# Mutations in a minibinder against bacterial single-stranded DNA-binding protein

Target, a bacterial single-stranded DNA-binding protein: MAIGNMTWNRGDITNDIYYDLIRKEGKPDLPVVRLILMINGLGEVKPVYGLRIVAYGALAELAYGHLQKSSRIGIEGHIQIRDREEAGSFAFEVVANHIEFIRNINYERGNQVVASLRNRNMVQPAPGKEWVSISQITSASMLGARKPIVVE

Starting minibinder: HMSFREQFRKALERLNKAAKKYLELKRKLREARRRGDDDDDEEKERIRREIEELRRQLQQYFIRMLRILFEHQLEQQ

Predicted complex (target, then binder):
Amino acid sequence: MAIGNMTWNRGDITNDIYYDLIRKEGKPDLPVVRLILMINGLGEVKPVYGLRIVAYGALAELAYGHLQKSSRIGIEGHIQIRDREEAGSFAFEVVANHIEFIRNINYERGNQVVASLRNRNMVQPAPGKEWVSISQITSASMLGARKPIVVE
Amino acid sequence: HMSFREQFRKALERLNKAAKKYLELKRKLREARRRGDDDDDEEKERIRREIEELRRQLQQYFIRMLRILFEHQLEQQ
């Protein structure tokens, strides 16, 4: 459904992993990460599809810490259109609500990010669990509600 | 009824058509604004409304394309 506009896709990411901070007047800096998810399975379809993924806040920090070239992930998120007025173009982006880590994940580096976020009260474990995964981490849109992102 | 490749091709074709129209309308709106012609106020508003409708259509077409891909990936597991 377009209004709910949720989607789920799996694939391998490229080495185009970009991290930045969004600064807005009167608000704390907001981390953002941008990824390219390769959707392969079509053989005949050209060009090869790279799906632009955006994540915010604690999810962005966790993604940036855990992910590397060719990490395999699943993404649940919603679609937005980002205009590029100077180029006379636009792009689709999926704003991630949830990231599933599947393969080739750097847990050593990622666990350091989990510890850092935990120490800053930016995340909490899923109910009844300890700090074990980020599969229940939600998008930066939940940071606007001032709730910590749950780490699985 | 239709194969995965045919479904995806049709979804992509529909998306590309809407994308071309969207960009054309945005170009027309930029040109009208740059001219500053008062006679164009009603046309500028009409173009703006078309652009908003196309944005909604683009989102729906893109979601459908992604769902076709997702369902295909599930079948390959």

Every structure and binding effect described here is a computational prediction, not a measurement.

## L66V

The L66V variant is predicted to bind the target worse than the starting design, which remains the incumbent. L66, in the binder's second helix, rests against target T7 and L51 and makes a backbone hydrogen bond to target N9. With valine the pose shifts, and the residue meets target Y49 and F92 instead. Valine is shorter and branches closer to the backbone, so it probably cannot fill leucine's place in the original arrangement.

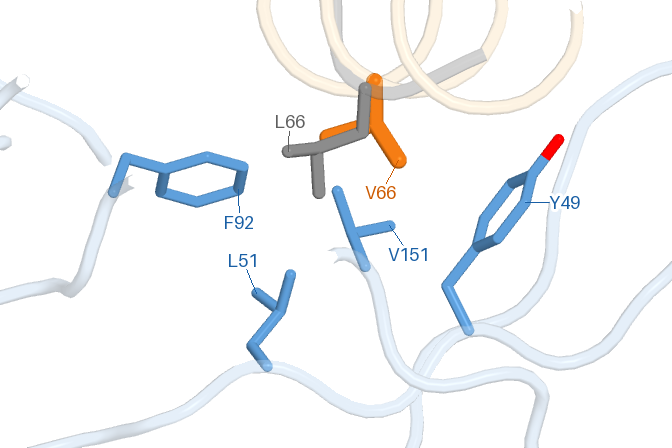
L66V near target Y49, L51 and F92, with the old binder laid onto the new pose; the old side chain is gray, the new one orange and target residues blue. The close-ups each come from a single predicted structure, whose polar contacts are dashed; the text goes by what most predictions agree on, which may be fewer bonds.

## R55Y/Q59Y

R55Y/Q59Y greatly weakens predicted affinity and is not kept. Both positions lie in helix 2 and touch target I81. Binder R55 also hydrogen-bonds to the backbone of I81 and forms a salt bridge with target D83. The double mutant cannot be placed reliably on the target. Losing the positive charge or crowding the strand with two aromatic rings could each be responsible, and this design does not separate them.

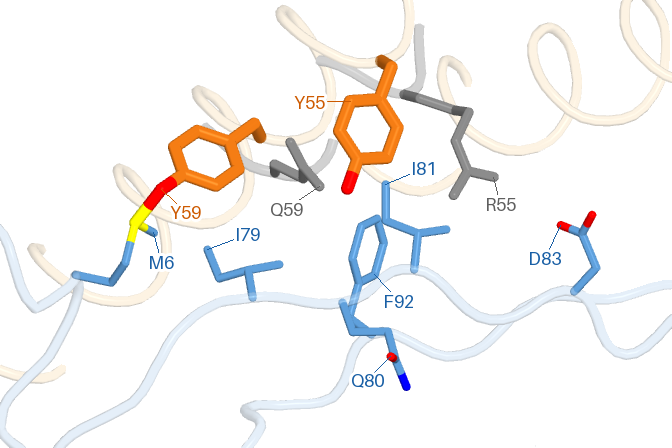
R55Y/Q59Y with target I79, Q80, I81, D83 and F92.

## K26Y

Taken alone, K26Y is expected to leave the binder holding the target far less tightly than the incumbent does. K26, in helix 1, forms salt bridges with target D83 and E85. Tyrosine has no charge to offer these carboxylates, and no dependable binding pose emerges. This acidic patch seems to need a positive partner, so lysine stays.

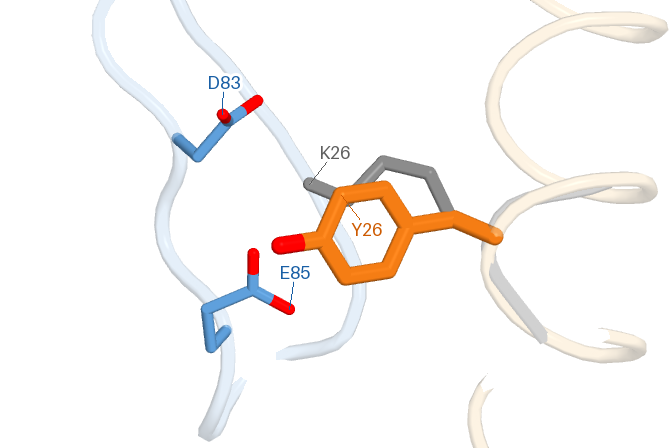
K26Y beside target D83 and E85, with the variant laid onto the earlier design's pose.

## L23Y

If the binder carries L23Y, its complex with the target is predicted to form less readily. L23, in helix 1, lies against target S89 and F90. The tyrosine variant adopts a different pose, in which position 23 meets target I3 and M6. The larger ring may fit poorly at the original site, and the mutation is dropped.

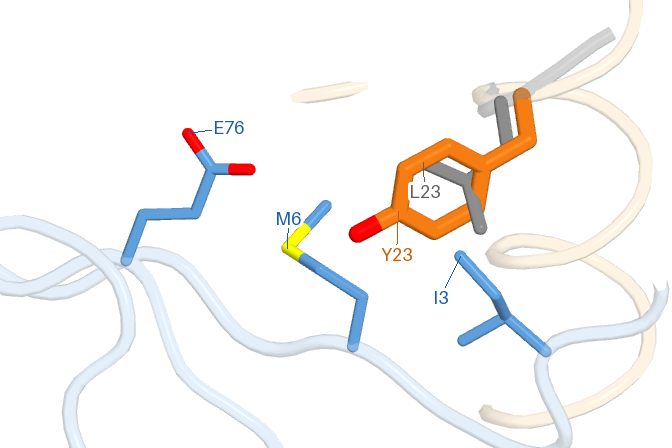
L23Y near target I3, M6 and E76, with the old binder laid onto the new pose.

## L23S

In the predictions, L23S appears to compromise binding. The small, polar serine only grazes target G88, S89 and F90, where leucine made a firm contact. Binder F62 and M65 gain contacts with target Y49, but these do not make up the difference. With both a larger and a smaller residue faring worse, the site seems to suit a medium-sized nonpolar side chain, and L23 is retained.

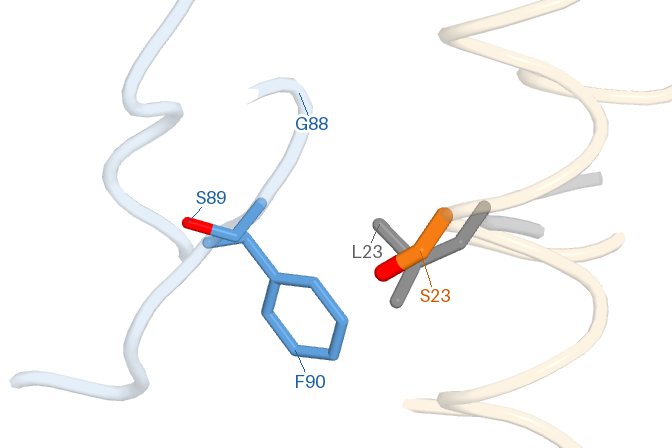
L23S with target G88, S89 and F90.

## F70W

For F70W, the model gives improved binding to the target. F70, toward the end of helix 2, touches target W8, while the tryptophan lies against target N9 and R10. The broader indole ring probably covers more of this strand, and a flat aromatic face is a good partner for amide and arginine side chains. The F70W design becomes the incumbent.

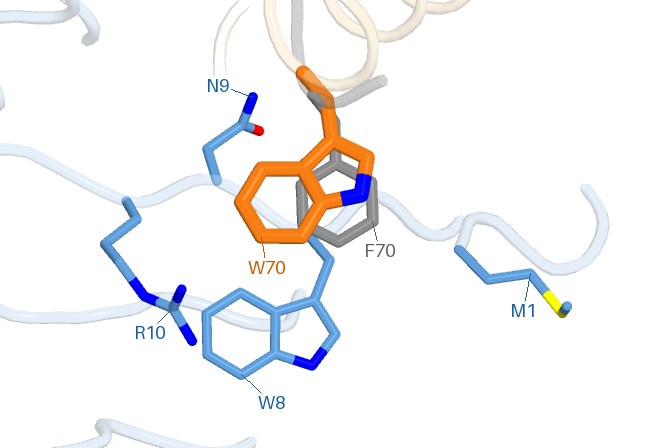
F70W with target M1, W8, N9 and R10.

## F62L

The F62L variant is predicted to bind much worse than the incumbent and is set aside. F62, in helix 2, sits among target Y49, L51, I79 and F92. Leucine keeps I79 and F92 but loses Y49 and L51.

The effects spread along the interface. Binder W70 loses target N9, and binder H72 no longer leans on target L42. New contacts from binder F8 and L69 to target L42, and from binder L12 to target Y49, do not compensate. Being hydrophobic is apparently not enough here: the patch seems to need the breadth of the phenyl ring.

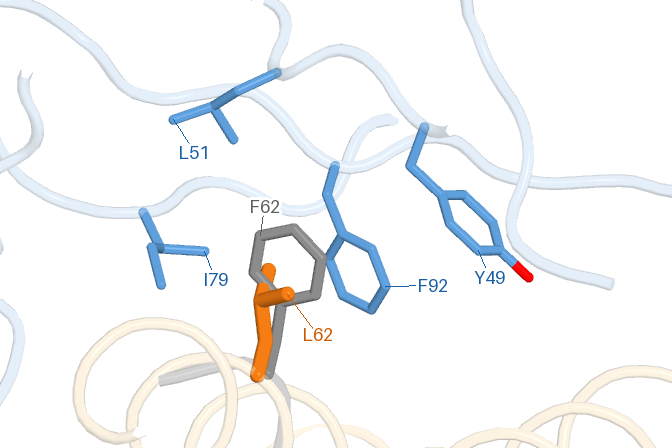
F62L with target Y49, L51, I79 and F92.

## H72Y/Q73D

H72Y/Q73D improves predicted affinity for the target. Near the end of helix 2, binder H72 touches target L42 and hydrogen-bonds to the backbone of target G41. Tyrosine keeps the L42 contact and bonds to the backbone of target G43 instead. Binder Q73 gives up a hydrogen bond to the backbone of target R10, and the aspartate only brushes target N40.

Binder F8 and L69 also gain contacts with target L42, and L69 with target G41. A snugger fit around this loop may explain the gain, although neither mutation can be credited alone. Both join W70 in the new incumbent.

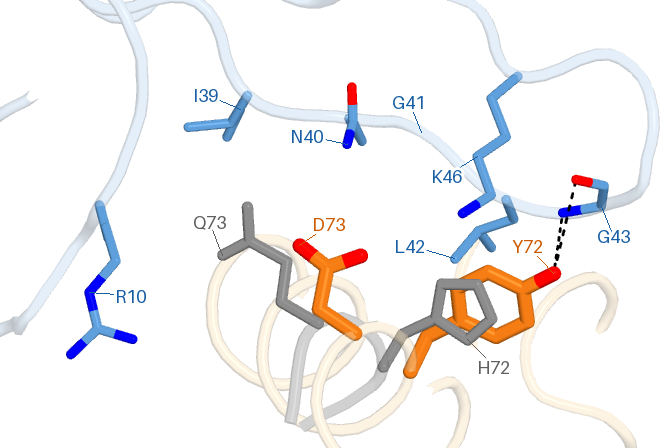
H72Y/Q73D with target R10, N40, G41, L42 and G43.

## I63G

On its own, I63G is expected to make the binder hold the target more tightly than the incumbent does. I63, in helix 2, contacts target N5, T7 and I79, whereas glycine has only a faint contact with I79. The contacts do not explain the improvement, and glycine usually destabilizes a helix. One possibility is that isoleucine slightly crowds this part of the target. G63 is carried forward with W70, Y72 and D73.

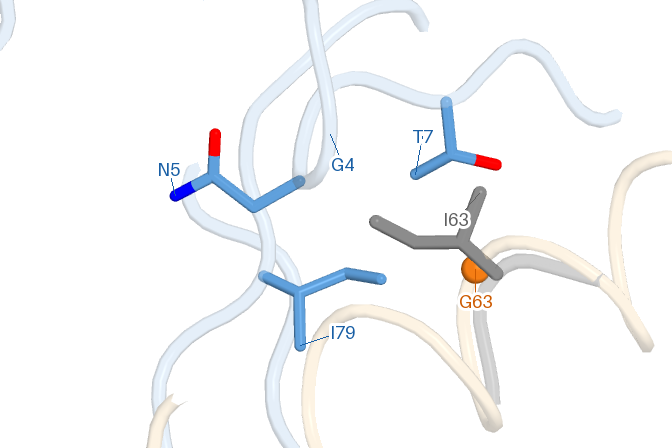
I63G with target G4, N5, T7 and I79.

## D38E

With D38E, the complex is predicted to form about as readily as before. Position 38 lies in the loop between the binder's helices, and neither residue makes a lasting contact with the target. Lengthening the side chain while keeping its charge has little to act on, and the incumbent stands.

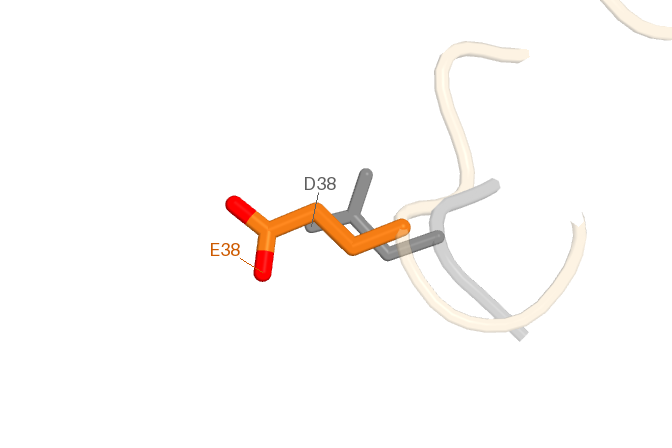
D38E, with no target residue close enough to be drawn.

## L15E

In the modelling, L15E appears to compromise binding severely. L15, in helix 1, rests on target F92, which binder L58 and F62 also touch in the starting design. The glutamate variant takes a different pose, with position 15 against target T7. Burying a carboxylate in this nonpolar cluster would be costly, which probably explains the move. Leucine stays.

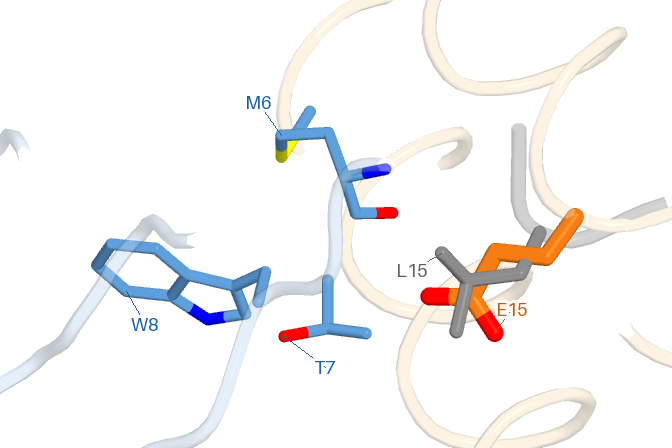
L15E near target M6, T7 and W8, with the old binder laid onto the new pose.

## D39E

The computed result for D39E is essentially unaltered binding. Like its neighbor, this binder loop position has no persistent contact with the target as either aspartate or glutamate. The swap preserves the charge away from the interface and is not adopted.

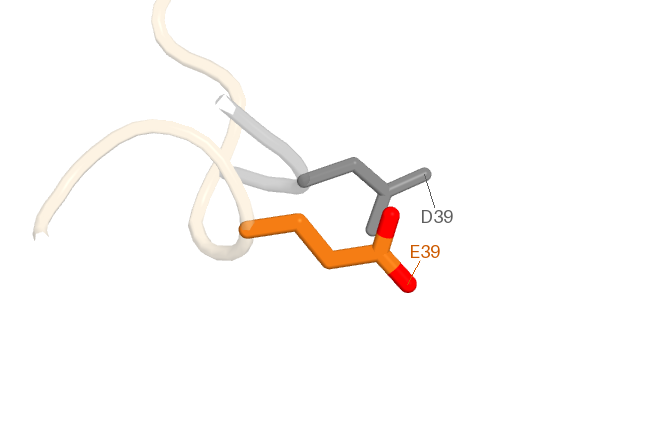
D39E, with no target residue near enough to be shown.

## L23Q/R55F

The L23Q/R55F variant is predicted to bind far worse, leaving the incumbent in place. Glutamine puts a polar group where binder L23 meets target S89 and F90. Phenylalanine can make neither binder R55's salt bridge to target D83 nor its side-chain hydrogen bond to the backbone of target I81. No trustworthy pose is found. The result agrees with the earlier losses involving these positions, but the blame cannot be divided between them.

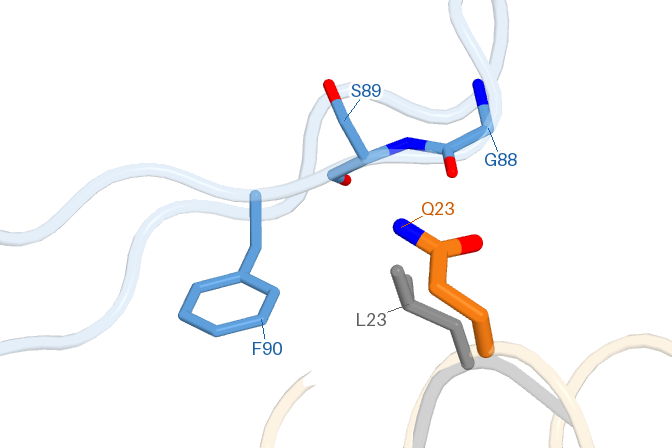
L23Q beside target G88, S89 and F90, with the variant laid onto the earlier design's pose.

## K20E/Q59I

K20E/Q59I leaves predicted affinity about where it is and is not carried forward. Binder position 20, in helix 1, has no stable target contact with either charge. In helix 2, isoleucine at 59 touches target I79 and I81 just as glutamine does, while binder L69 loses its contact with target Y49. Position 59 seems able to serve with a polar or a nonpolar side chain of moderate size.

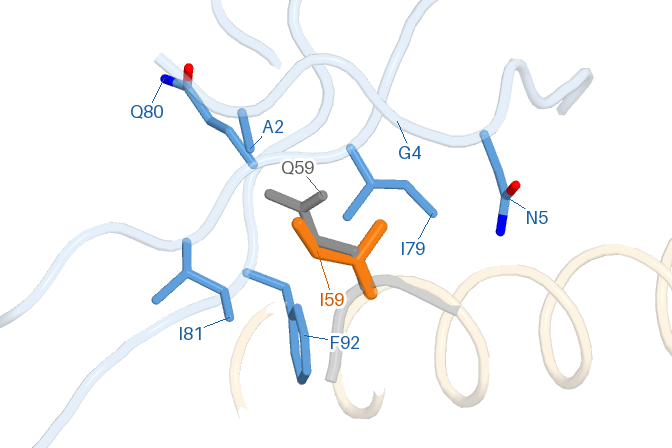
Q59I with target I79, Q80, I81 and F92.

## K26N/Y72H

Taken as a pair, K26N/Y72H is expected to bind much less tightly than the incumbent, and it is rejected. Asparagine removes the positive charge that pairs with target D83 and E85. Histidine replaces the tyrosine that touches target L42 and bonds to the backbone of target G43. The variant has no reliable pose.

Earlier designs dock with H72, whereas K26Y alone is enough to lose the pose. That makes the missing lysine the likelier cause, though K26N is not tested separately.

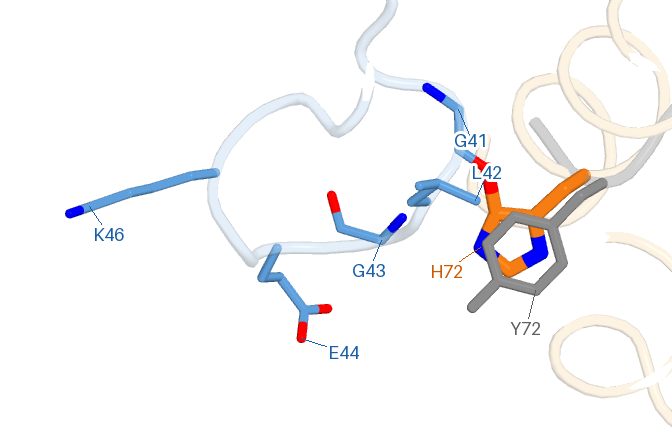
Y72H with target G41, L42, G43, E44 and K46.

## R34K/Q76N

If the binder carries R34K/Q76N, the complex is predicted to form about as readily as with the incumbent. Position 34 in helix 1 and position 76 in helix 2 make no sustained target contact before or after. Both swaps are conservative, and neither is kept.

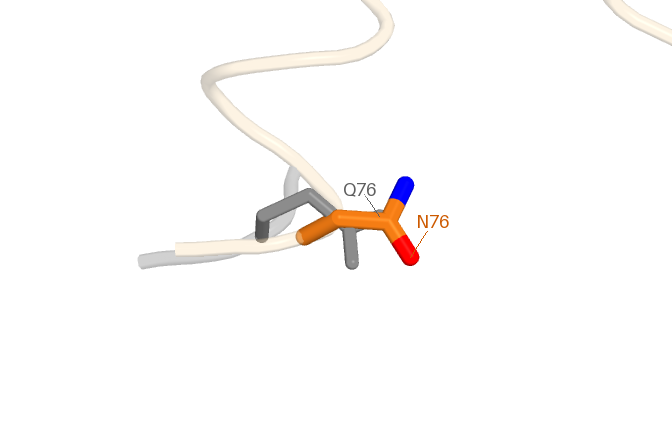
Q76N, with no target residue close enough to appear.

## F4Y

By prediction, F4Y appears to be neutral. Near the start of helix 1, binder F4 only skims target L42, and tyrosine does the same. The added hydroxyl finds no evident partner, so the incumbent is unchanged.

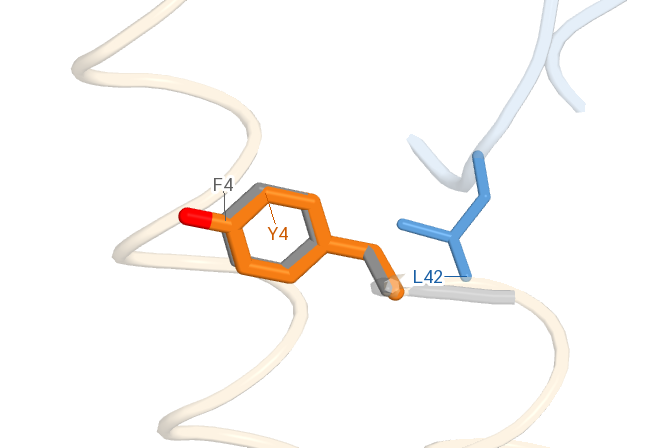
F4Y with target L42.

## The best design and what the target favors

The best design overall carries I63G/F70W/H72Y/Q73D: HMSFREQFRKALERLNKAAKKYLELKRKLREARRRGDDDDDEEKERIRREIEELRRQLQQYFGRMLRILWEYDLEQQ

It is predicted to bind far better than the starting design, and its interface is modelled with confidence.

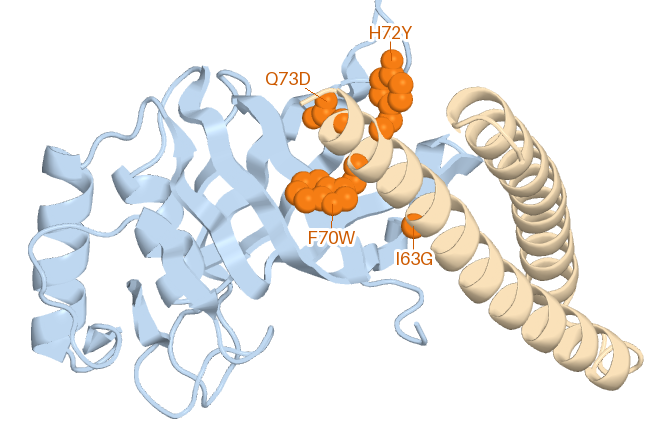
The final complex, with the target pale blue, the binder pale orange and the side chains that differ from the start as orange spheres.

The predictions favor a nonpolar core laid across the target's strands. Binder L15, L58 and F62 gather on target F92, with F62 also reaching L51 and I79. Binder A19, Y22 and L23 cover target F90, and binder L66 meets target T7 and L51. Size matters as well as hydrophobicity: phenylalanine is preferred at 62, and leucine at 15, 23 and 66.

At the acidic patch formed by target D83 and E85, the predictions favor positive side chains. Binder K26 pairs with both, R55 with D83 and R30 with E85, while Y22 hydrogen-bonds to D83. The evidence is clearest for K26, since R55 changes only alongside other mutations and R30 is untested.

Toward the end of helix 2, large aromatics are favored. Binder W70 lies along target W8, N9 and R10. Binder Y72, which arrives together with D73, joins F8 and L69 around target L42 and bonds to the G43 backbone. Glycine is preferred to isoleucine at binder position 63, for reasons that remain unclear.

The predictions argue against removing the positive charges that face the acidic patch, placing an acid at 15, shrinking 62 or 66, and putting a bulky or polar residue at 23. The mutations tried at binder positions 4, 20, 34, 38, 39, 59 and 76 make little computed difference.